Designing a minibinder against Cse3, mutation by mutation

Cse3 is a CRISPR-associated protein, here from Gammaproteobacteria. The site on it is a surface of beta strands and flanking loops, where hydrophobic side chains lie among acidic and basic ones. All structures and binding outcomes here are computer predictions, with nothing measured at the bench.

Target sequence: MYLSRVRFLPTSSARAALLKIQQQGSYASHQLLWRLFTDQSERNFLFREEQSKGFNGPKGLPEFLVLSEIEPICQEQLFQIESKLFKPQLSSGDRLGFRLRANPTIALKSKVPDQKRGGRHDVLMHAKTQAKLDGEKNPAAIQQRMERAAIDWLTAPARLERLGIDFDIEPNFCGYSQQRTYKKTERQPISYSSVDYEGILTIRDPEIFLSQLTAGIGRAKSFGCGLMLIRRV

Starting binder, 83 residues: MLEAFFDFLDRVEQEEAFQASNVEPDNPINGGKTGQELVDEFARENGIDLDELIRENGLEAKDPAESRLYLARIRNRYRAARR

Backbone model:
């Protein structure tokens, strides 16, 4: 596995790609990053978009962290790439800082057959809808219920067992975004929520954790969700 | 001064995540310092008492890992209030 930092070069091709990302969203990022892998046979990658702090206000150039099985190679004058072998030495009981952008979804049983096809609901939008159905009108109280639902999703006991981790301290909810992106095979824009988490985890099972870390956490991986960043604390 | 510190903390955390490819107990960053050493140095050079900052925000860190998490929470609160 390779962890790579992908930055745009100051070229006209890079400017055109940046405009496409601004207009079409995270799926355009995925398509551009796919071009770094010449062999397209069944290899998946995870990515996370970061904003670089710049001198020209709050919008810097985006950069990407990419986790992939093969080393990315830029065949065009588009990206500057730094790659490292990703082989963390993890032990049971290790404490790691983490950051995660995820798309929290919940499976809901419905009496309406059409809901079974999607099967999955946005955890934050579900919590918002339930708060409104319960008669809550205070926007701050609705927001608190949405944040609690997002935290409960990450910290669910079944998920922690599947990930091979524990939380000694509740993770931070850093915020959420409603995202729209365009996928050429779809007739309508794709909408999803992304949630940013950060915190400290303790490794329960390092082999399970490493496997899940490389597979990605949650859904919307093609939209830049599911890559957990880890650091020593 | 706090905004500058939180921007620095962001930069340190981004670099720590990238360096995690060989995650060792004392993972050094460019120049041979750990992320925590860089954070402590910035705070010292700018007169920021990190323990006091955490305590003023109603938090108490039991170890360095909790300290880093609580600084991140304070960053989030600070930025949300300025929105």
């Amino acid at each position: 596995m390779y962890l790579s930092r992908v930055r745009f070069l100051p070229t006209s091709s890079a400017r055109a790609a940046l405009l496409k990302i601004q207009q079409q969203g995270s799926y355009a990022s995925h398509q551009l990053l796919w071009r770094l892998f010449t062999d397209q046979s069944e290899r998946n990658f995870l990515f996370r978009e970061e904003q670089s702090k710049g001198f020209n206000g709050p919008k810097g150039l985006p950069e990407f962290l990419v986790l992939s099985e093969i080393e990315p190679i830029c065949q065009e004058q588009l990206f500057q790439i730094e790659s490292k072998l990703f082989k963390p030495q993890l032990s049971s009981g290790d404490r790691l800082g983490f950051r995660l952008r995820a798309n929290p979804t919940i499976a809901l049983k419905s009496k309406v057959p059409d809901q079974k096809r999607g099967g999955r609901h946005d955890v934050l939008m579900h919590a918002k809808t339930q708060a409104k159905l319960d008669g809550e009108k205070n926007p701050a109280a609705i927001q608190q219920r949405m944040e609690r639902a997002a935290i409960d999703w990450l910290t669910a006991p079944a998920r922690l067992e599947r990930l091979g981790i524990d939380f000694d301290i509740e993770p931070n909810f850093c915020g959420y975004s409603q995202q729209r992106t365009y996928k050429k095979t779809e007739r309508q824009p794709i909408s999803y929520s992304s949630v940013d988490y950060e915190g400290i985890l303790t490794i329960r099972d390092p082999e399970i954790f490493l496997s899940q870390l490389t597979a990605g956490i949650g859904r919307a991986k093609s939209f830049g969700c599911g890559l957990m960043l880890i650091r020593r604390v | 001064m706090l905004e500058a510190f939180f921007d620095f903390l962001d930069r340190v955390e981004q670099e720590e995540a990238f360096q995690a490819s060989n995650v060792e107990p004392d993972n050094p960053i460019n120049g041979g310092k750990t992320g925590q050493e860089l954070v402590d140095e910035f705070a010292r050079e700018n007169g920021i008492d990190l323990d006091e900052l955490i305590r003023e925000n109603g938090l108490e860190a039991k170890d360095p890992a909790e300290s880093r998490l609580y600084l991140a929470r304070i960053r989030n609160r600070y930025r949300a209030a300025r929105r």

The binder meets the site mainly through helices 1 and 4. Each design is compared with the parent sequence, meaning the best one so far, and its mutations carry forward only if it becomes the new parent. Mutations are always in the binder.

What happens with Gln14Asp and Phe18Glu in helix 1, plus Arg73Thr in helix 4?

Result: The predicted effect is strongly negative. In the parent, Phe18 rests against target Leu3, Ser4, Arg5, Glu82 and Lys84, Arg73 hydrogen-bonds to target Glu170 and Asn172, and Gln14 grazes target Glu50. The mutant cannot be placed reliably, so its contacts are unknown. Replacing a well-packed ring with a charge is a plausible cause, though any of the three mutations could contribute.

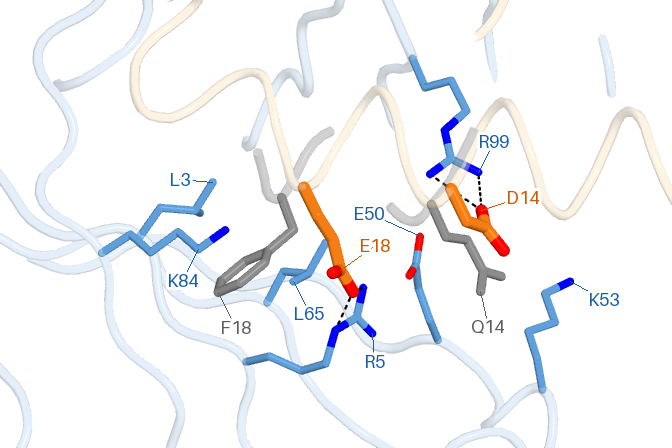
Phe18Glu and Gln14Asp, with old side chains gray, new ones orange, and target residues including Leu3, Arg5, Glu50 and Lys84 blue. The close-ups each come from a single predicted structure, whose polar contacts are dashed; the text counts only contacts that most of the models share.

What does Arg75Asn do in helix 4?

Result: Predicted binding is essentially unchanged, and the parent stays. The shorter, neutral asparagine gives up a salt bridge to target Glu198. New packing elsewhere, against target Leu3 and Cys174, may compensate.

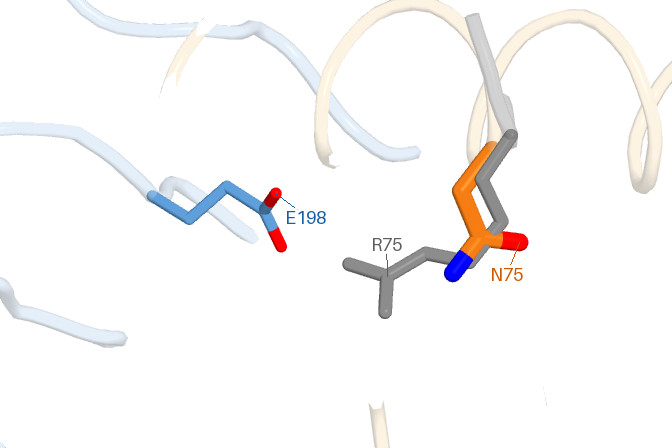
Arg75Asn beside target Glu198.

How does Phe18Trp fare in helix 1?

Result: It is predicted to boost binding greatly, and this becomes the parent sequence. Tryptophan keeps all of phenylalanine's neighbors, reaches target Leu65 and adds a backbone hydrogen bond to target Lys84. The larger ring probably covers this patch of strands more fully. The gain comes even though binder Asp7 and Asp10 lose their salt bridges to target Lys53.

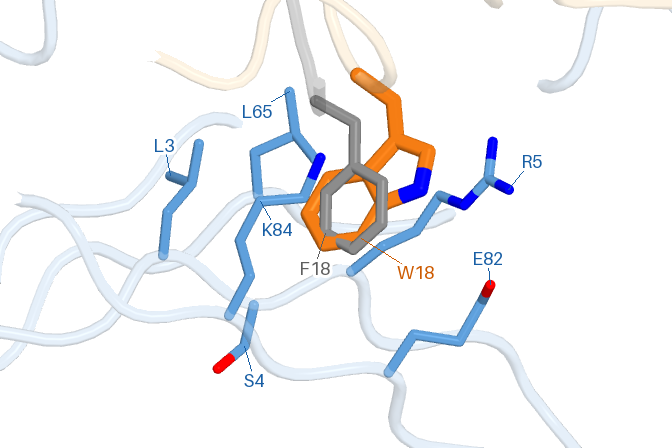
Phe18Trp among target Leu3, Ser4, Arg5, Leu65, Glu82 and Lys84.

What about Ala20Ile in helix 1, with Val23Gln and Pro25Trp in the following loop?

Result: Together they are predicted to impair binding. Ile20 settles against target Phe86, Leu229 and Ile230, while Trp25 spreads from target Arg232 onto a patch including Pro88, Leu90 and Leu96. Binder position 23 has no lasting contact either way. The added packing does not explain the decline, but it shows that touching more of the target is no guarantee of progress.

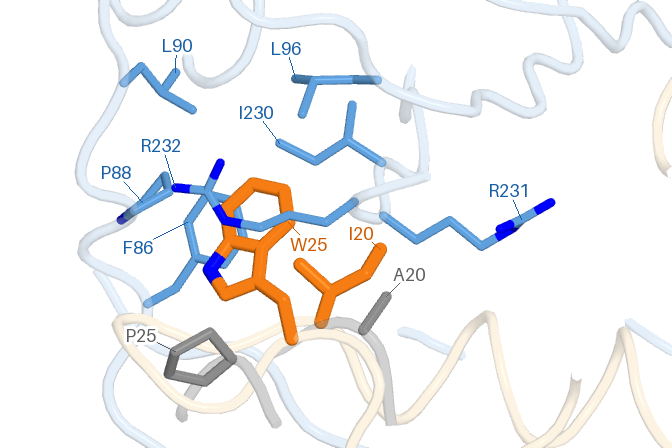
Pro25Trp and Ala20Ile near target Phe86, Pro88, Leu90, Leu96 and Ile230.

What follows from the loop mutation Asn27Pro together with Asn76Asp in helix 4?

Result: The predicted effect is neutral, so neither is kept. Binder position 27 makes no stable contact before or after. Asp76 trades a hydrogen bond to target Glu198 for a close approach of like charges, a cost perhaps offset by extra packing from binder Ala65 and Leu69.

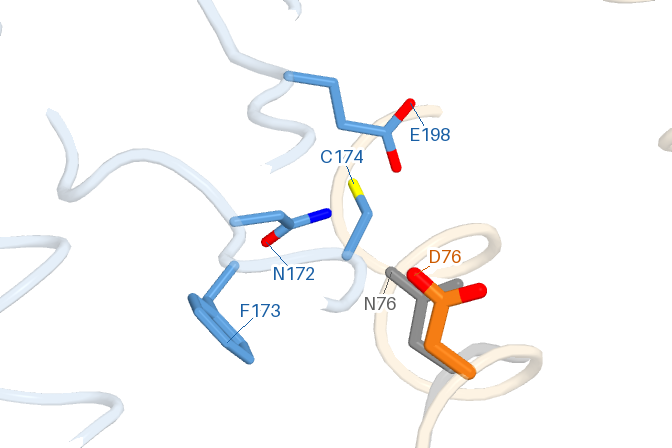
Asn76Asp with target Asn172, Phe173, Cys174 and Glu198.

How does Gln19Asp affect helix 1's interaction with the target?

Result: This mutation is predicted to diminish binding. Both side chains only brush target Lys84, so the new acid earns no salt bridge. Elsewhere, binder Gln14 and Asn76 lose hydrogen bonds to target Glu50 and Glu198, respectively. Aspartate is a poor helix former and may unsettle the fit.

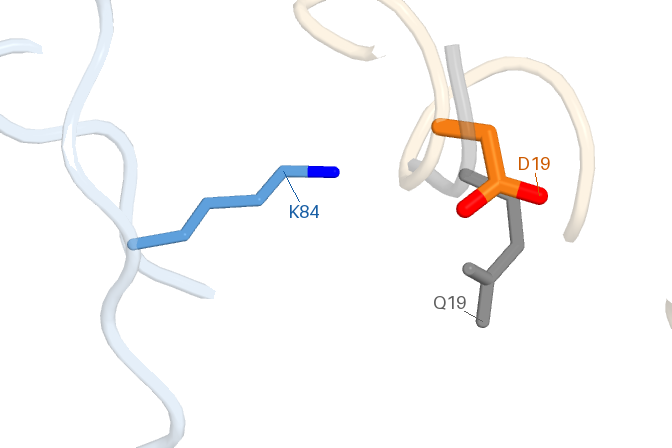
Gln19Asp beside target Lys84.

What comes of Gln14Ser and Ser21Asn in helix 1, plus Leu38Gln in helix 2?

Result: The trio is predicted to impair binding severely. In the parent, Gln14 hydrogen-bonds to target Glu50 and the backbone of target Gln51 and Lys53, a network serine seems too short to maintain. Asn21 gains packing against target Phe86, but binder positions 15, 29 and 38 all let go of target Phe55. Either set of losses could matter.

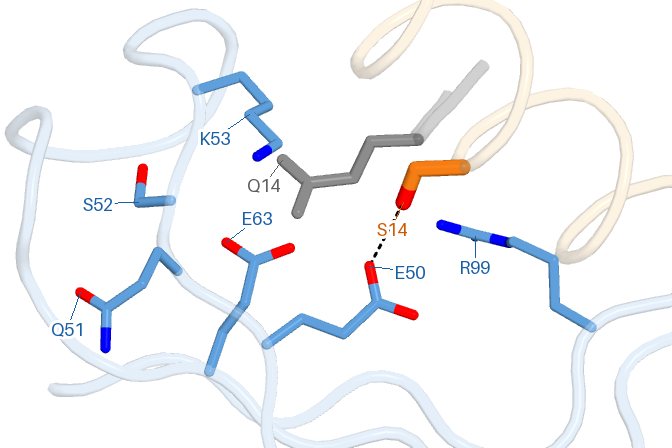
Gln14Ser near target Glu50, Gln51, Ser52 and Lys53.

What do Ala20Ser and Val23Ala do where helix 1 runs into the loop?

Result: The pair is predicted to improve binding, and both join the parent sequence. Ser20 remains at the fringe of the interface. Unlike valine, Ala23 nestles against target Ile230 and makes a backbone hydrogen bond to target Arg232, while binder Asn22 now bonds to the backbone of target Leu85 and Lys87. A smaller side chain may let the loop lie closer, though neither mutation is tested alone.

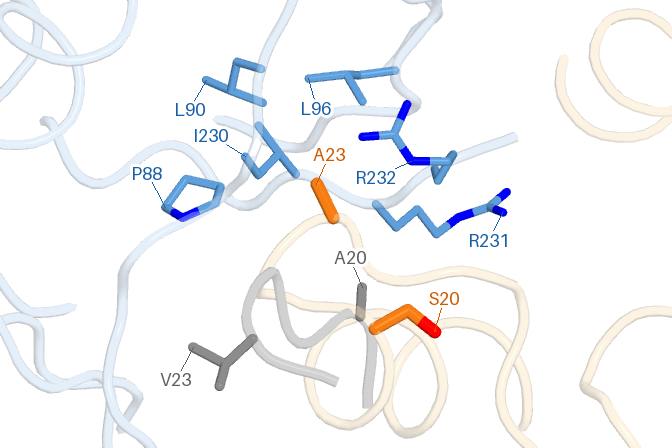
Val23Ala and Ala20Ser near target Ile230, Arg231 and Arg232, with the old binder laid onto the new pose.

What is the effect of Asn30Glu in the same loop?

Result: Predicted binding holds level, and the parent is retained. Either side chain lies against target Phe55, and the added charge finds no partner.

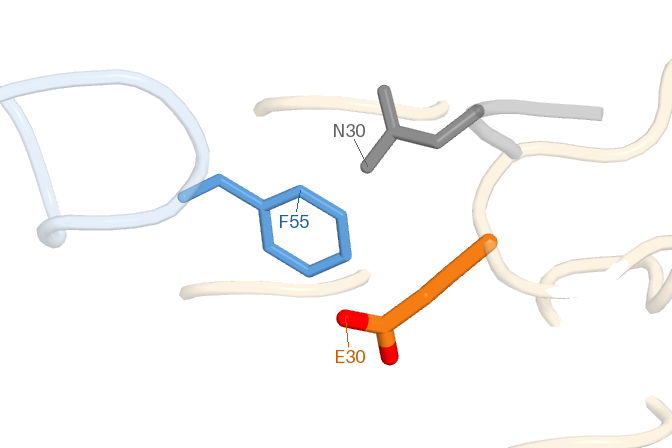
Asn30Glu beside target Phe55, with the old binder superimposed on the new pose.

How do Trp18Phe in helix 1 and Ile29Pro in the loop fare?

Result: The predicted effect is negative. Phe18 keeps the same partners as tryptophan, including target Leu65, but offers them a smaller ring. Pro29 loses isoleucine's contact with target Phe55, which binder Leu38 also leaves. The earlier single mutation at position 18 suggests that ring size accounts for some of the decline.

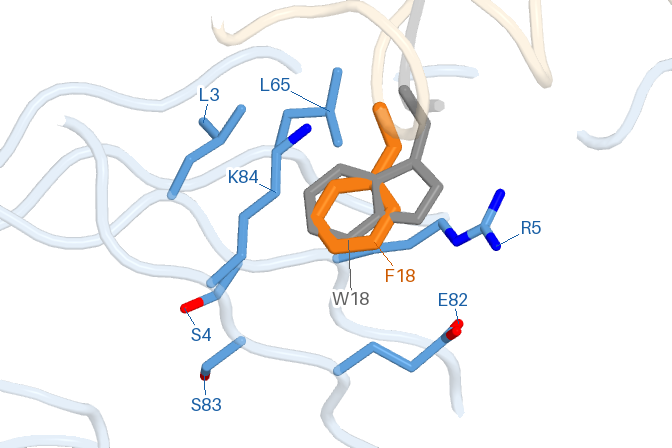
Trp18Phe among target Leu3, Arg5, Leu65, Glu82 and Lys84.

What if the loop takes Asn30Leu while helix 4 takes Ala65Thr and Arg75Met?

Result: This design is predicted to diminish binding. Leu30 stays on target Phe55, Thr65 meets target Ile200 as well as Val233, and Met75 forfeits the salt bridge to target Glu198. Losing that bridge was tolerated earlier, so it is a doubtful sole explanation. Binder Leu38 also slips off target Phe55, but no single cause stands out.

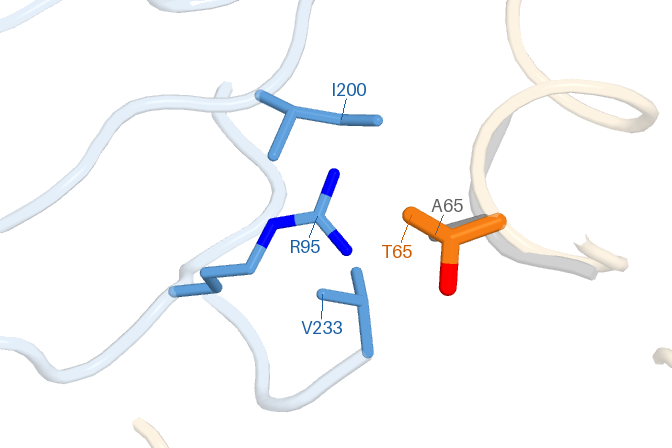
Ala65Thr with target Arg95, Ile200 and Val233.

Where do Gln14Ser in helix 1 and Ala23Tyr in the loop lead?

Result: They are predicted to impair binding. Ser14 still touches target Lys53 but lacks glutamine's hydrogen bonds. Tyr23 keeps the backbone bond to target Arg232 while its packing shifts from target Ile230 to Pro88. Lost reach at one position and added bulk at the other are both plausible costs.

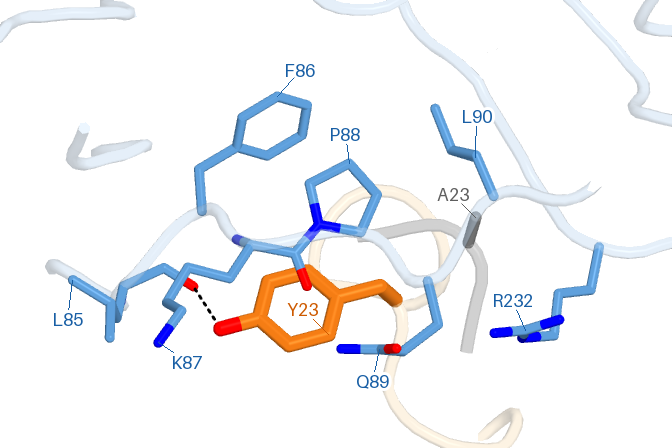
Ala23Tyr near target Phe86, Pro88, Leu90 and Arg232.

What happens when the loop mutations Asn27Pro and Asn30Glu accompany Ala72Gly in helix 4?

Result: The predicted effect is positive, and all three enter the parent sequence. Locally, little changes: Pro27 has no stable partner, Glu30 stays on target Phe55, and Gly72, like alanine, only skims target Asn172 and Glu198. Elsewhere, binder Glu15 gains a hydrogen bond to target Asn56, and binder Asn76 meets target Cys174, while some other contacts lapse. A subtle shift in fit may be responsible. Both loop mutations appeared in neutral designs, but that does not isolate the glycine's role.

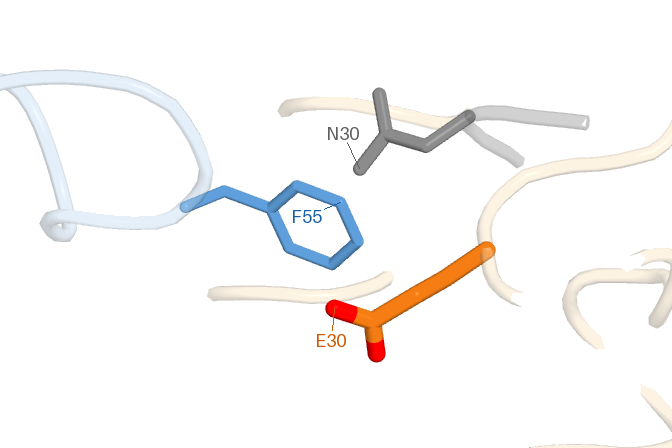
Asn30Glu and target Phe55, with the old binder overlaid on the new pose.

What about Asp10Arg in helix 1 with Glu30Arg in the loop?

Result: These charge reversals are predicted to diminish binding sharply. In the parent, Asp10 lies against target Lys53 and Glu30 against target Phe55. No dependable arrangement emerges for the mutant, so repulsion between Arg10 and that lysine is only a reasonable guess.

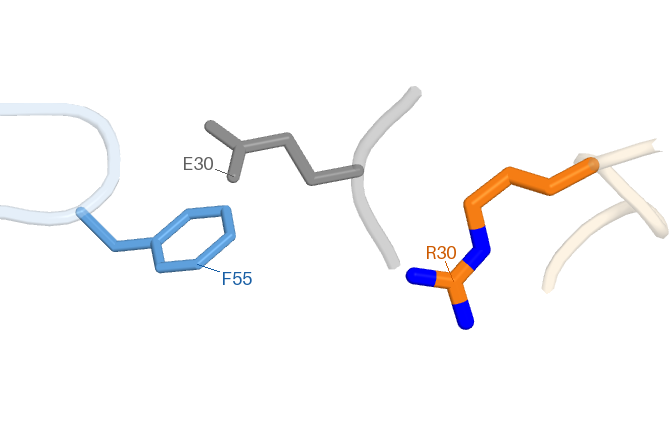
Glu30Arg beside target Phe55, with the variant laid onto the earlier design's pose.

How does the binder respond to Arg73Asn and Asn76Tyr in helix 4?

Result: Predicted binding is about the same, and neither is kept. Asn73 loses arginine's hydrogen bonds to target Asn172 and the backbone of target Glu170. Tyr76 lies across target Phe173 and Cys174 and hydrogen-bonds to target Glu147, so gain and loss may cancel.

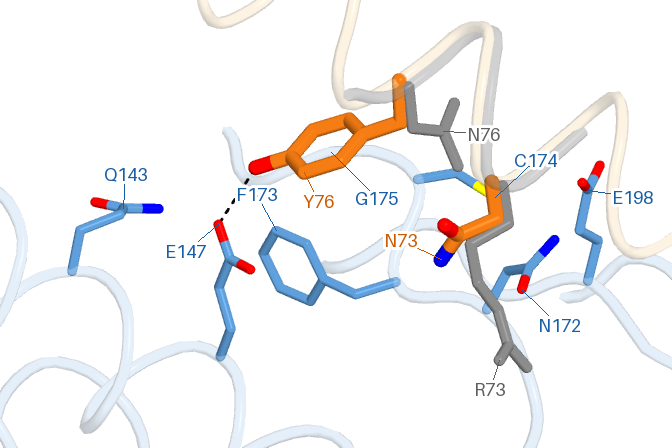
Asn76Tyr and Arg73Asn near target Glu147, Asn172, Phe173 and Cys174.

The best design overall carries Phe18Trp, Ala20Ser, Val23Ala, Asn27Pro, Asn30Glu and Ala72Gly. Together they are predicted to improve binding greatly over the start, with a confidently modelled interface.

Final binder: MLEAFFDFLDRVEQEEAWQSSNAEPDPPIEGGKTGQELVDEFARENGIDLDELIRENGLEAKDPAESRLYLGRIRNRYRAARR

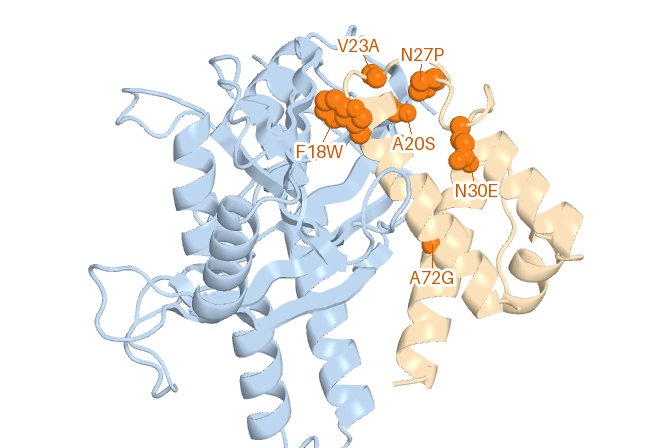
The whole final complex, with the target pale blue, the binder pale orange and side chains that differ from the start as orange spheres.

So what does Cse3 want from a binder? The predictions most clearly favor a large aromatic at binder position 18, where tryptophan covers the strands around target Leu3, Arg5 and Lys84. On less direct evidence from combined mutations, they favor glutamine at 14 to reach the backbone of target Gln51 and Lys53, and small residues at 20 and 23, with the loop close to target Lys87 and Arg232. Packing around target Phe55, including that of binder Ile29, also looks worth preserving. In helix 4, Ala65 and Leu69 supply nonpolar contact around target Ile200, while the polar positions 73, 75 and 76 tolerate some substitution.

The predictions argue against aspartate at binder position 19. More tentatively, they disfavor an acid at 18, a short side chain at 14, added bulk across 20, 23 and 25, proline at 29, and arginines placed together at 10 and 30.